# Editing a nanobody against an actinomycete anti-sigma factor

The starting design was a 114-residue nanobody (VHH) directed at an anti-sigma factor from Actinomycetes. It had no reliably predicted position on the target, so its contacts could not be assigned.

Target sequence, possibly one domain of the protein: MSDDITGGPDADADETHGTDEIDGVSIELSNDEALVLFEWLAHRDEAGDLPLEDAAEQRVLSDIHAGLEIALEDALSPEYAELLAAARKNVRDAPQ

Starting nanobody: DVQLQESGGGLVQAGGSLRLSCAASGSLLSFRSVGWWRQAPGKEREFVARISKYAGITLADSVKGRFTISIDSAENTLALQMNRLKPEDTAVYYCFAFRGDYYWGQGTQVTVSS

Computed backbone of the complex, before any changes:
Amino acid sequence: MSDDITGGPDADADETHGTDEIDGVSIELSNDEALVLFEWLAHRDEAGDLPLEDAAEQRVLSDIHAGLEIALEDALSPEYAELLAAARKNVRDAPQ
Amino acid sequence: DVQLQESGGGLVQAGGSLRLSCAASGSLLSFRSVGWWRQAPGKEREFVARISKYAGITLADSVKGRFTISIDSAENTLALQMNRLKPEDTAVYYCFAFRGDYYWGQGTQVTVSS
């Protein structure tokens, strides 16, 4: 993993890393849930109506939107409207 | 409302190049995502490439390294540069734009002969 000699004492994020692994929080969404969220984020961006208080919030939402777009083949589908309607129904009808 | 018009299709020999353009009635930079899909005879439409506001450029695996997508803001056109074309690239190419709804062009035929 590491391995190269660097010229500074500031390379101590050591833990061993320079790595691609990052501690974090993972949240699982079904494909249906992800598509519903993707659509909602698209509407909010268009409307500009989220009451954000800090640039960090915008950055987090932008990262989530980008991640959903990359992960979802249905976001690119010519049948998007039909797929979205089905996803919304499935999410509404899911056992709680 | 927005209208999209593709141009630049045609017949080309395998190994050759074509450049497709898509003109839009509104500013392309106002869309969250713009890009290209294609449909070969008897096949489902497939994604080719897009530019999106947050995710940047995404290309389908089948065209990576051969196709480049760009926006010319001065001309307000979306372009797809297609190099090293193969017969399997033969399809009708559709541009799209997304801003709350998806908008599609009418398509332009690309035919790659072997």
């Amino acid at each position: 993993m590491s391995d190269d000699i660097t010229g500074g004492p500031d390379a101590d994020a050591d833990e061993t890393h320079g790595t691609d692994e990052i501690d974090g929080v993972s949240i699982e969404l079904s494909n249906d849930e992800a598509l519903v969220l993707f659509e909602w984020l698209a509407h909010r961006d268009e409307a500009g109506d989220l009451p954000l208080e800090d640039a960090a919030e915008q950055r987090v939402l932008s990262d989530i939107h980008a991640g959903l777009e990359i992960a979802l083949e249905d976001a690119l589908s010519p049948e998007y409207a039909e797929l979205l309607a089905a996803a919304r129904k499935n999410v509404r009808d899911a056992p709680q | 409302d927005v209208q999209l018009q593709e141009s630049g299709g045609g017949l080309v020999q395998a190994g050759g190049s074509l450049r497709l353009s898509c003109a839009a009635s509104g500013s392309l930079l106002s869309f969250r995502s713009v890009g290209w899909w294609r449909q070969a005879p008897g096949k489902e439409r497939e994604f080719v490439a897009r530019i999106s506001k947050y995710a940047g450029i995404t290309l389908a695996d089948s065209v990576k390294g051969r196709f480049t997508i760009s926006i010319d803001s001065a001309e307000n056109t979306l372009a797809l540069q297609m190099n090293r074309l193969k017969p399997e690239d033969t399809a009708v190419y559709y541009c799209f734009a997304f801003r709350g709804d998806y908008y599609w062009g009418q398509g332009t035929q690309v035919t790659v002969s072997s």

All structures and binding effects described here were computed, and none was measured. Each variant was made from the running best, initially the starting design, and compared with it. Residues are numbered sequentially along each chain, without an antibody numbering scheme. Edits always refer to the nanobody.

## Variant 1: Tyr102→Phe

This edit removed the hydroxyl from CDR3 residue Tyr102, whose partners were undefined. The variant scored about level with the start and was not kept. Phe102 lay against the target loop formed by Leu76, Ser77 and Pro78, suggesting that an aromatic ring could settle there without a hydroxyl.

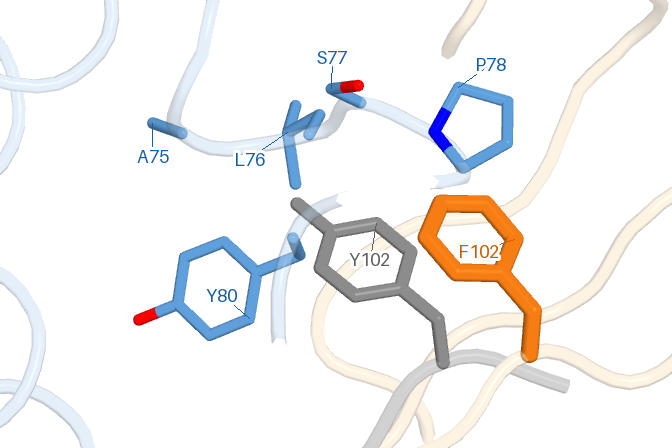
Tyr102→Phe beside target Leu76, Ser77 and Pro78, with the old side chain gray, the new one orange and target residues blue. These views use one predicted model apiece and draw its polar contacts as dashes; the discussion ignores those that don't recur across predictions.

## Variant 2: Phe98→Val

Phe98, another CDR3 aromatic without assigned contacts, became the smaller, branched valine. Predicted binding was essentially unchanged, and the edit was dropped. The nanobody's position remained uncertain, so this said little about the ring's role in a settled interface.

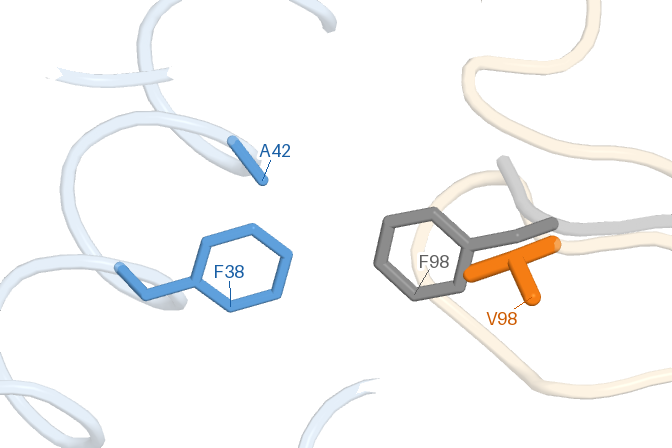
Phe98→Val with target Phe38 and Ala42.

## Variant 3: Ser52→His and Arg99→Gln

Ser52 in CDR2 gained an imidazole ring, while Arg99 in CDR3 lost its charge. Neither had identifiable partners. The pair came out behind in the prediction and was discarded. No dependable placement emerged, and the two effects could not be separated.

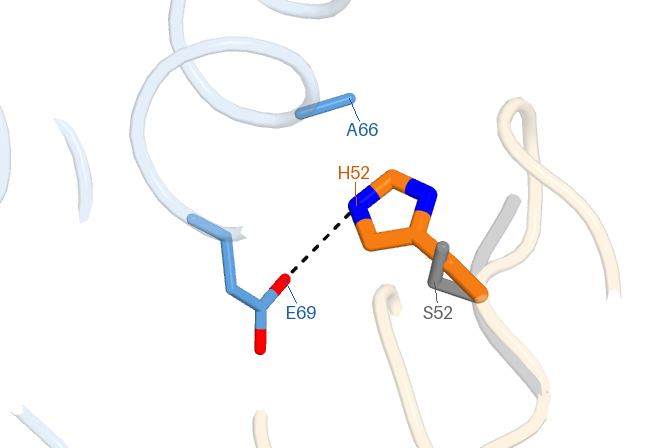
Ser52→His near target Ala66 and Glu69, with the old binder laid onto the new pose.

## Variant 4: Tyr54→Gly

Tyr54 in CDR2, its contacts unresolved, was stripped of its side chain. This was predicted to impair binding, and tyrosine stayed. The model gave no trustworthy contacts to explain the result, although glycine would both remove aromatic surface and loosen the loop.

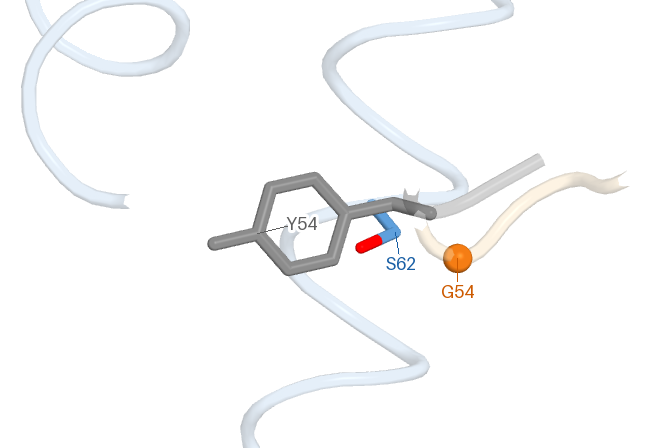
Tyr54→Gly near target Ser62, with the old binder laid onto the new pose.

## Variant 5: Ser33→Glu and Tyr54→Asp

Acidic residues replaced Ser33 in CDR1 and Tyr54, neither of which had defined contacts. The variant was inferior by the score and was set aside. Its placement was uncertain. Added negative charge may have suited this acidic target poorly, but losing the Tyr54 ring had already been costly on its own.

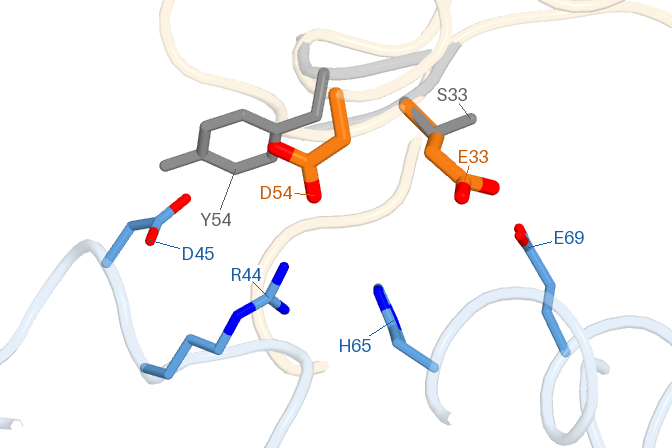
Tyr54→Asp and Ser33→Glu near target Arg44, Asp45, His65 and Glu69, with the old binder laid onto the new pose.

## Variant 6: Phe98→Leu

Leucine offered a nonaromatic hydrophobe in place of Phe98, which still had no assigned partner. The prediction hardly moved, and the start remained the running best. As with valine, no clear binding mode appeared.

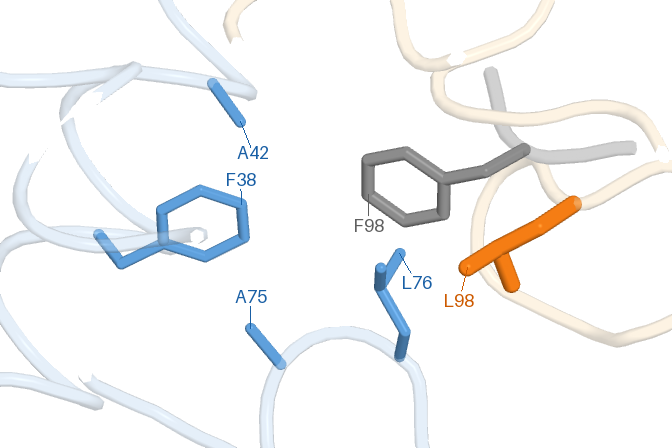
Phe98→Leu with target Phe38, Ala42, Ala75 and Leu76.

## Variant 7: Ser33→Arg

Ser33, with no established contact, was exchanged for a long, positive side chain. Arginine came out behind in the prediction and was not adopted. There were no reliable contacts to interpret. Since variants with either charge here had lost ground, size may have mattered more than charge, although glutamate was never tested alone.

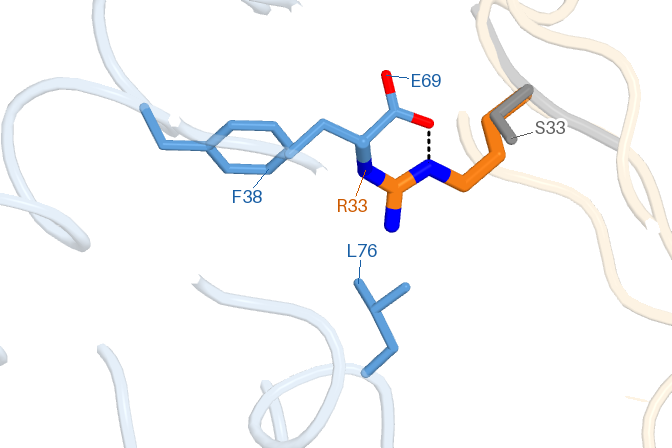
Ser33→Arg near target Phe38, Glu69 and Leu76, with the old binder laid onto the new pose.

## Variant 8: Arg32→Lys

In CDR1, Arg32 had no defined partners and was replaced by lysine, preserving its charge. The two designs were roughly equal by the score, so arginine was retained. The complex stayed poorly defined, and the similar chemistry may account for the similar result.

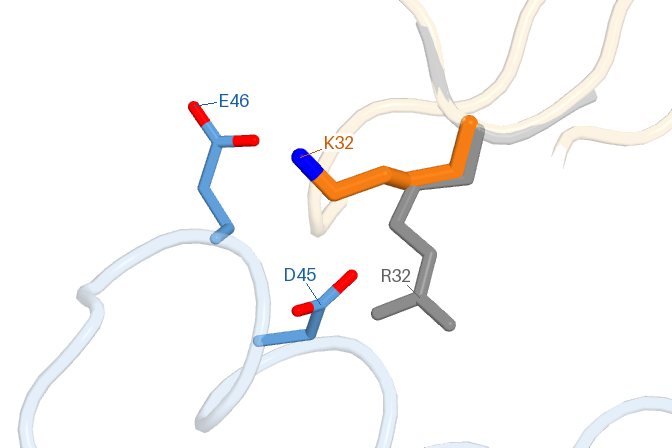
Arg32→Lys near target Asp45 and Glu46, with the old binder laid onto the new pose.

## Variant 9: Arg32→Tyr and Ser52→Arg

These edits removed a positive charge from CDR1 and added one to CDR2, at positions whose contacts were unknown. Together they were predicted to impair binding and were rejected. Without a credible pose, the lost charge at 32 and the added bulk at 52 were both possible causes.

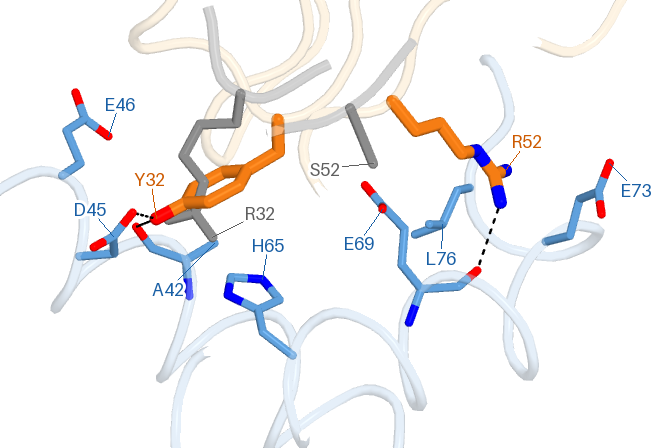
Arg32→Tyr and Ser52→Arg with target residues including Asp45, Glu46, Glu69 and Glu73.

## Variant 10: Thr58→Ser

Thr58 in CDR2, also without assigned contacts, lost a methyl group but kept its hydroxyl. The variant was superior by the score and became the running best. The nanobody now had a defined position, yet Ser58 made no consistent contact with the target. The contacts therefore did not explain the gain, which may have arisen indirectly through the shape of CDR2.

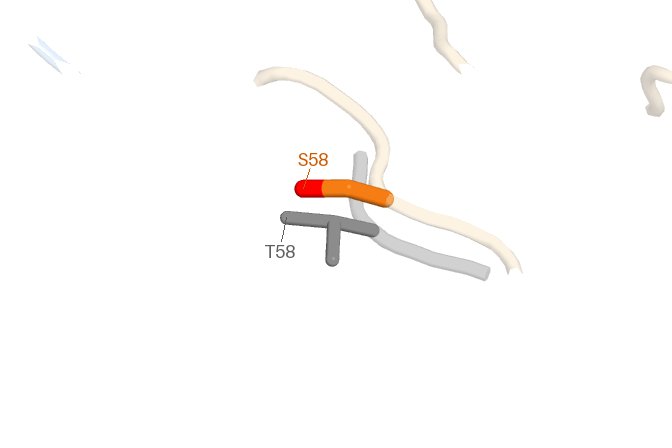
Thr58→Ser, with no target residue close enough to be drawn.

## Variant 11: Tyr102→Lys

In the running best, Tyr102 hydrogen-bonded to the backbone of target Leu76 and rested against Ser77 and Pro78. Substituting lysine was predicted to impair binding severely, and the edit was discarded. The defined pose was lost. A flexible, charged chain probably could not replace a flat ring against proline, consistent with the earlier tolerance of phenylalanine.

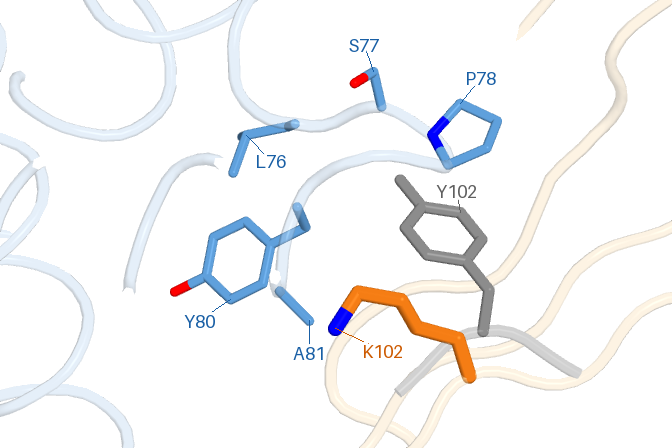
Tyr102→Lys near target Leu76, Ser77 and Pro78, with the variant laid onto the earlier design's pose.

## Variant 12: Gly100→Tyr and Asp101→Gln

Two adjacent CDR3 residues changed. Gly100 had only grazed target Tyr80, and Asp101 had no persistent contact. The variant came out far ahead in the prediction, and both edits joined Ser58 in the running best.

Tyr100 lay against target Glu39, Tyr80, Ala81 and Leu84, whereas Gln101 still had no steady partner. Nanobody Arg32 gained contact with target Phe38 and a hydrogen bond to Tyr80. Nanobody Ser52 exchanged its hydrogen bond to Glu69 for a packing contact, and Tyr54 left Phe38. The new ring plausibly covered a largely hydrophobic helical patch that glycine had left open. Removing a negative charge near an acidic target may also have helped, and neither edit was tested alone.

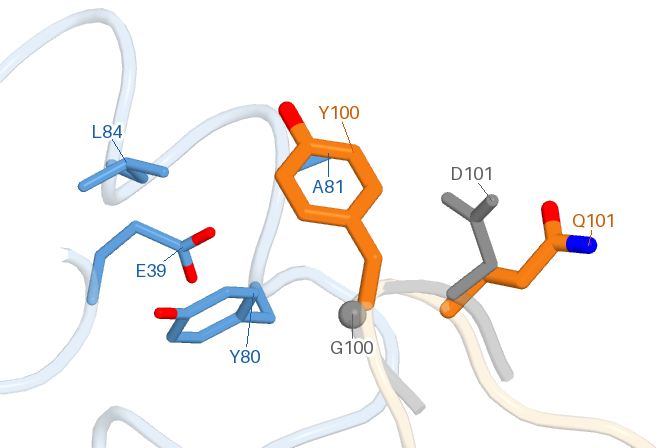
Gly100→Tyr and Asp101→Gln with target Glu39, Tyr80, Ala81 and Leu84.

## Variant 13: Ile57→Thr

Ile57 in CDR2, which had no lasting contact with the target, became the smaller, polar threonine. Predicted binding stayed about the same, and isoleucine was kept. Threonine found no regular partner either, suggesting that this position contributed little to the interface.

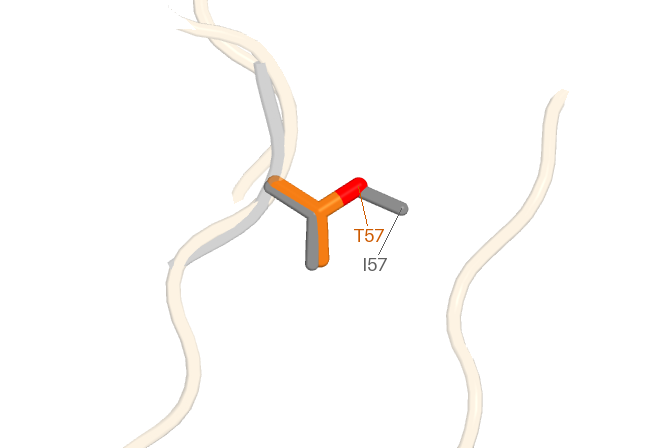
Ile57→Thr, with no target residue close enough to be drawn.

## Variant 14: Ser58→Glu and Arg99→Gln

By this stage Ser58 formed a hydrogen bond with target Glu73, and Arg99 lay against Glu46. Changing them to glutamate and glutamine gave a design that was far inferior by the score and was not carried forward.

The nanobody shifted. Gln99 hydrogen-bonded to Glu46, but Glu58 had no stable contact. Nanobody Ser33 and Arg50 reached target Leu76, while Arg32 left Phe38, Ser52 left Glu69, and Lys53 lost its salt bridge to Asp45. Repulsion between Glu58 and target Glu73 was one plausible cause, and the loss of positive charge beside Glu46 was another.

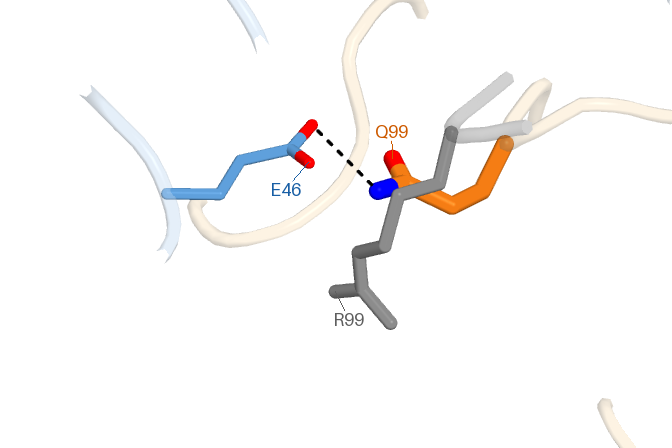
Arg99→Gln with target Glu46.

## Variant 15: Ser52→Arg and Tyr102→Gly

Ser52, which sat against target Glu69, was enlarged to arginine. Tyr102, which held the Leu76–Pro78 loop through packing and a hydrogen bond to its backbone, was reduced to glycine. Predicted binding was greatly impaired, and the pair was dropped. The model no longer placed the nanobody reliably. Losing the ring might have sufficed, as with Lys102, but arginine may also have crowded position 52.

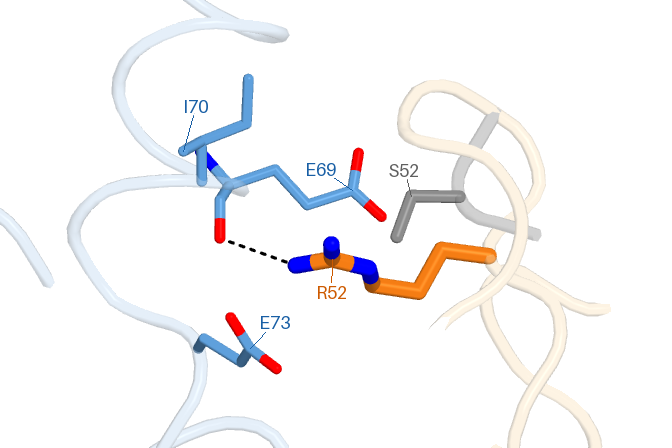
Ser52→Arg with target Glu69, Ile70 and Glu73.

## Variant 16: Lys53→Arg and Phe98→Leu

Both edits were conservative: Lys53 in CDR2 had formed a salt bridge with target Asp45, and Phe98 had touched Leu76 and Tyr80. The variant fell far behind in the prediction, leaving the running best unchanged.

Arg53 kept the salt bridge, while Leu98 retained Leu76 but lost Tyr80. Nanobody Tyr100 gained contact with target His43. Tyr54, however, lost its hydrogen bond to Asp45 and its packing against Asp45 and Ser62. The larger arginine may have displaced its neighbor, or leucine may have filled its site less well. Leucine had been neutral only in the unsettled starting design, so either edit could have been responsible.

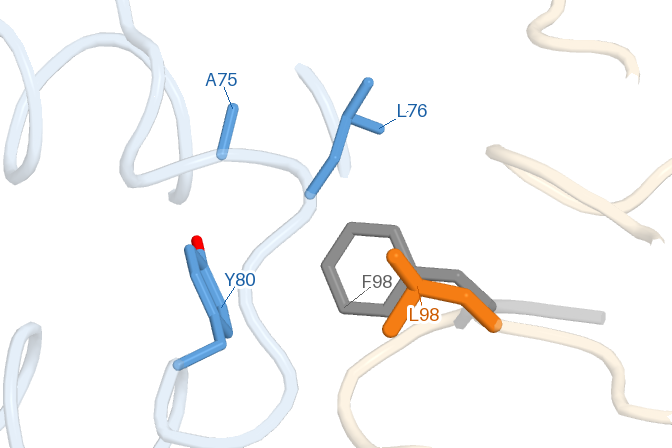
Phe98→Leu with target Ala75, Leu76 and Tyr80.

## Variant 17: Ser52→Asn and Tyr102→Ile

Asparagine replaced Ser52 beside target Glu69, and isoleucine replaced Tyr102 on the Leu76–Pro78 loop. By the score, this combination was much inferior, and it was rejected. The binding mode again became uncertain. A branched hydrophobe may have been a poor substitute for the ring, although the accompanying enlargement of Ser52 prevented a clean attribution.

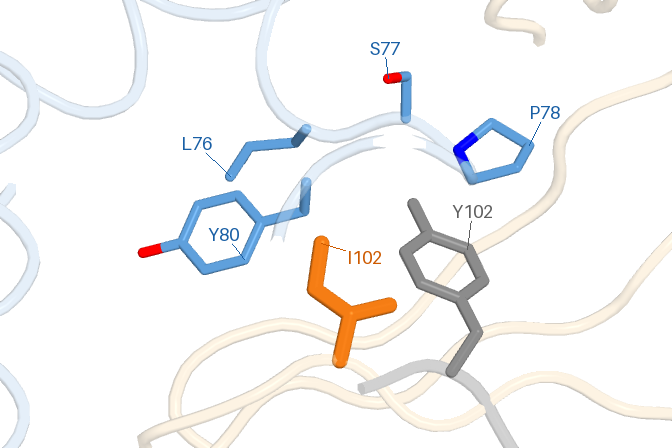
Tyr102→Ile with target Leu76, Ser77, Pro78 and Tyr80.

## Variant 18: Arg99→His

Arg99, lying against target Glu46, was changed to the shorter and mostly neutral histidine. The edit was predicted to impair binding and was not retained. His99 made only marginal contact with Glu46, and nanobody Ser52 lost its contact with Glu69. This site appeared to favor a long, positive side chain, in keeping with the losses of both Gln99 variants.

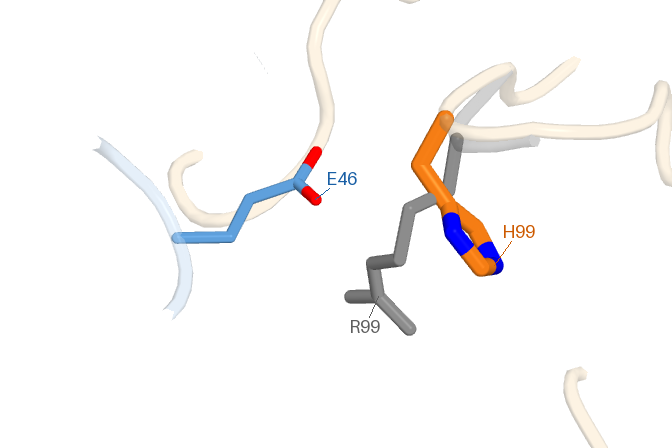
Arg99→His with target Glu46.

## The final design

Variant 12 was the best overall, carrying Thr58→Ser, Gly100→Tyr and Asp101→Gln. It came out far ahead of the start in the prediction, and its interface was modelled with moderate confidence.

Final nanobody: DVQLQESGGGLVQAGGSLRLSCAASGSLLSFRSVGWWRQAPGKEREFVARISKYAGISLADSVKGRFTISIDSAENTLALQMNRLKPEDTAVYYCFAFRYQYYWGQGTQVTVSS

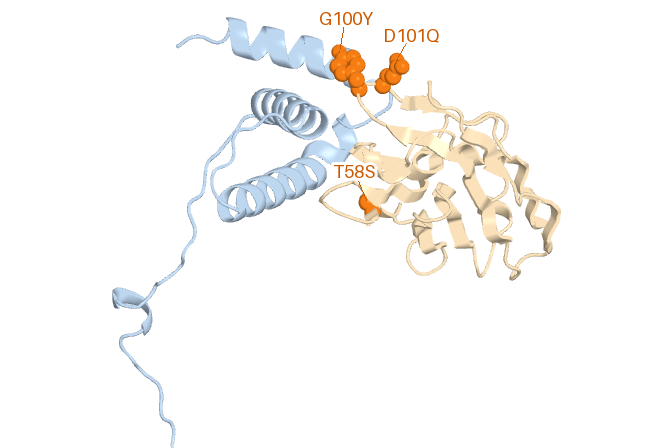
The whole final complex, with the target pale blue, the binder pale orange and the side chains that differ from the start as orange spheres.

## What the predictions favored for this target

The predictions favored aromatic side chains on the target's Leu76–Pro78 loop and the adjoining helical patch. Nanobody Tyr102 held the loop, with framework Trp37 and Trp104 also against Pro78. Phe98 touched target Leu76 and Tyr80, and Tyr100 covered Glu39, Tyr80, Ala81 and Leu84.

The acidic helical surface was met by positive residues. Nanobody Arg32 formed salt bridges with target Glu39 and Glu46, touched Phe38 and Ala42, and hydrogen-bonded to Tyr80. Lys53 paired with Asp45, and Arg99 lay against Glu46.

In CDR2, the favored arrangement was one aromatic ring among small residues. Tyr54 hydrogen-bonded to target Asp45 and extended across Ser62, His65, Ala66 and Glu69. Ala55 touched Ala66 and Ile70, and the backbones of both nanobody residues hydrogen-bonded to Glu69. Ser52 sat against Glu69, while Ser58 hydrogen-bonded to Glu73.

Single edits argued against lysine at 102, glycine at 54, histidine at 99 and arginine at 33. Paired edits gave less direct grounds for avoiding added acidic residues, larger side chains at 52, and changes to Lys53 and Phe98 together. Overall, the predictions favored keeping the rings on the target's nonpolar surfaces and placing positive charge where it could reach a carboxylate.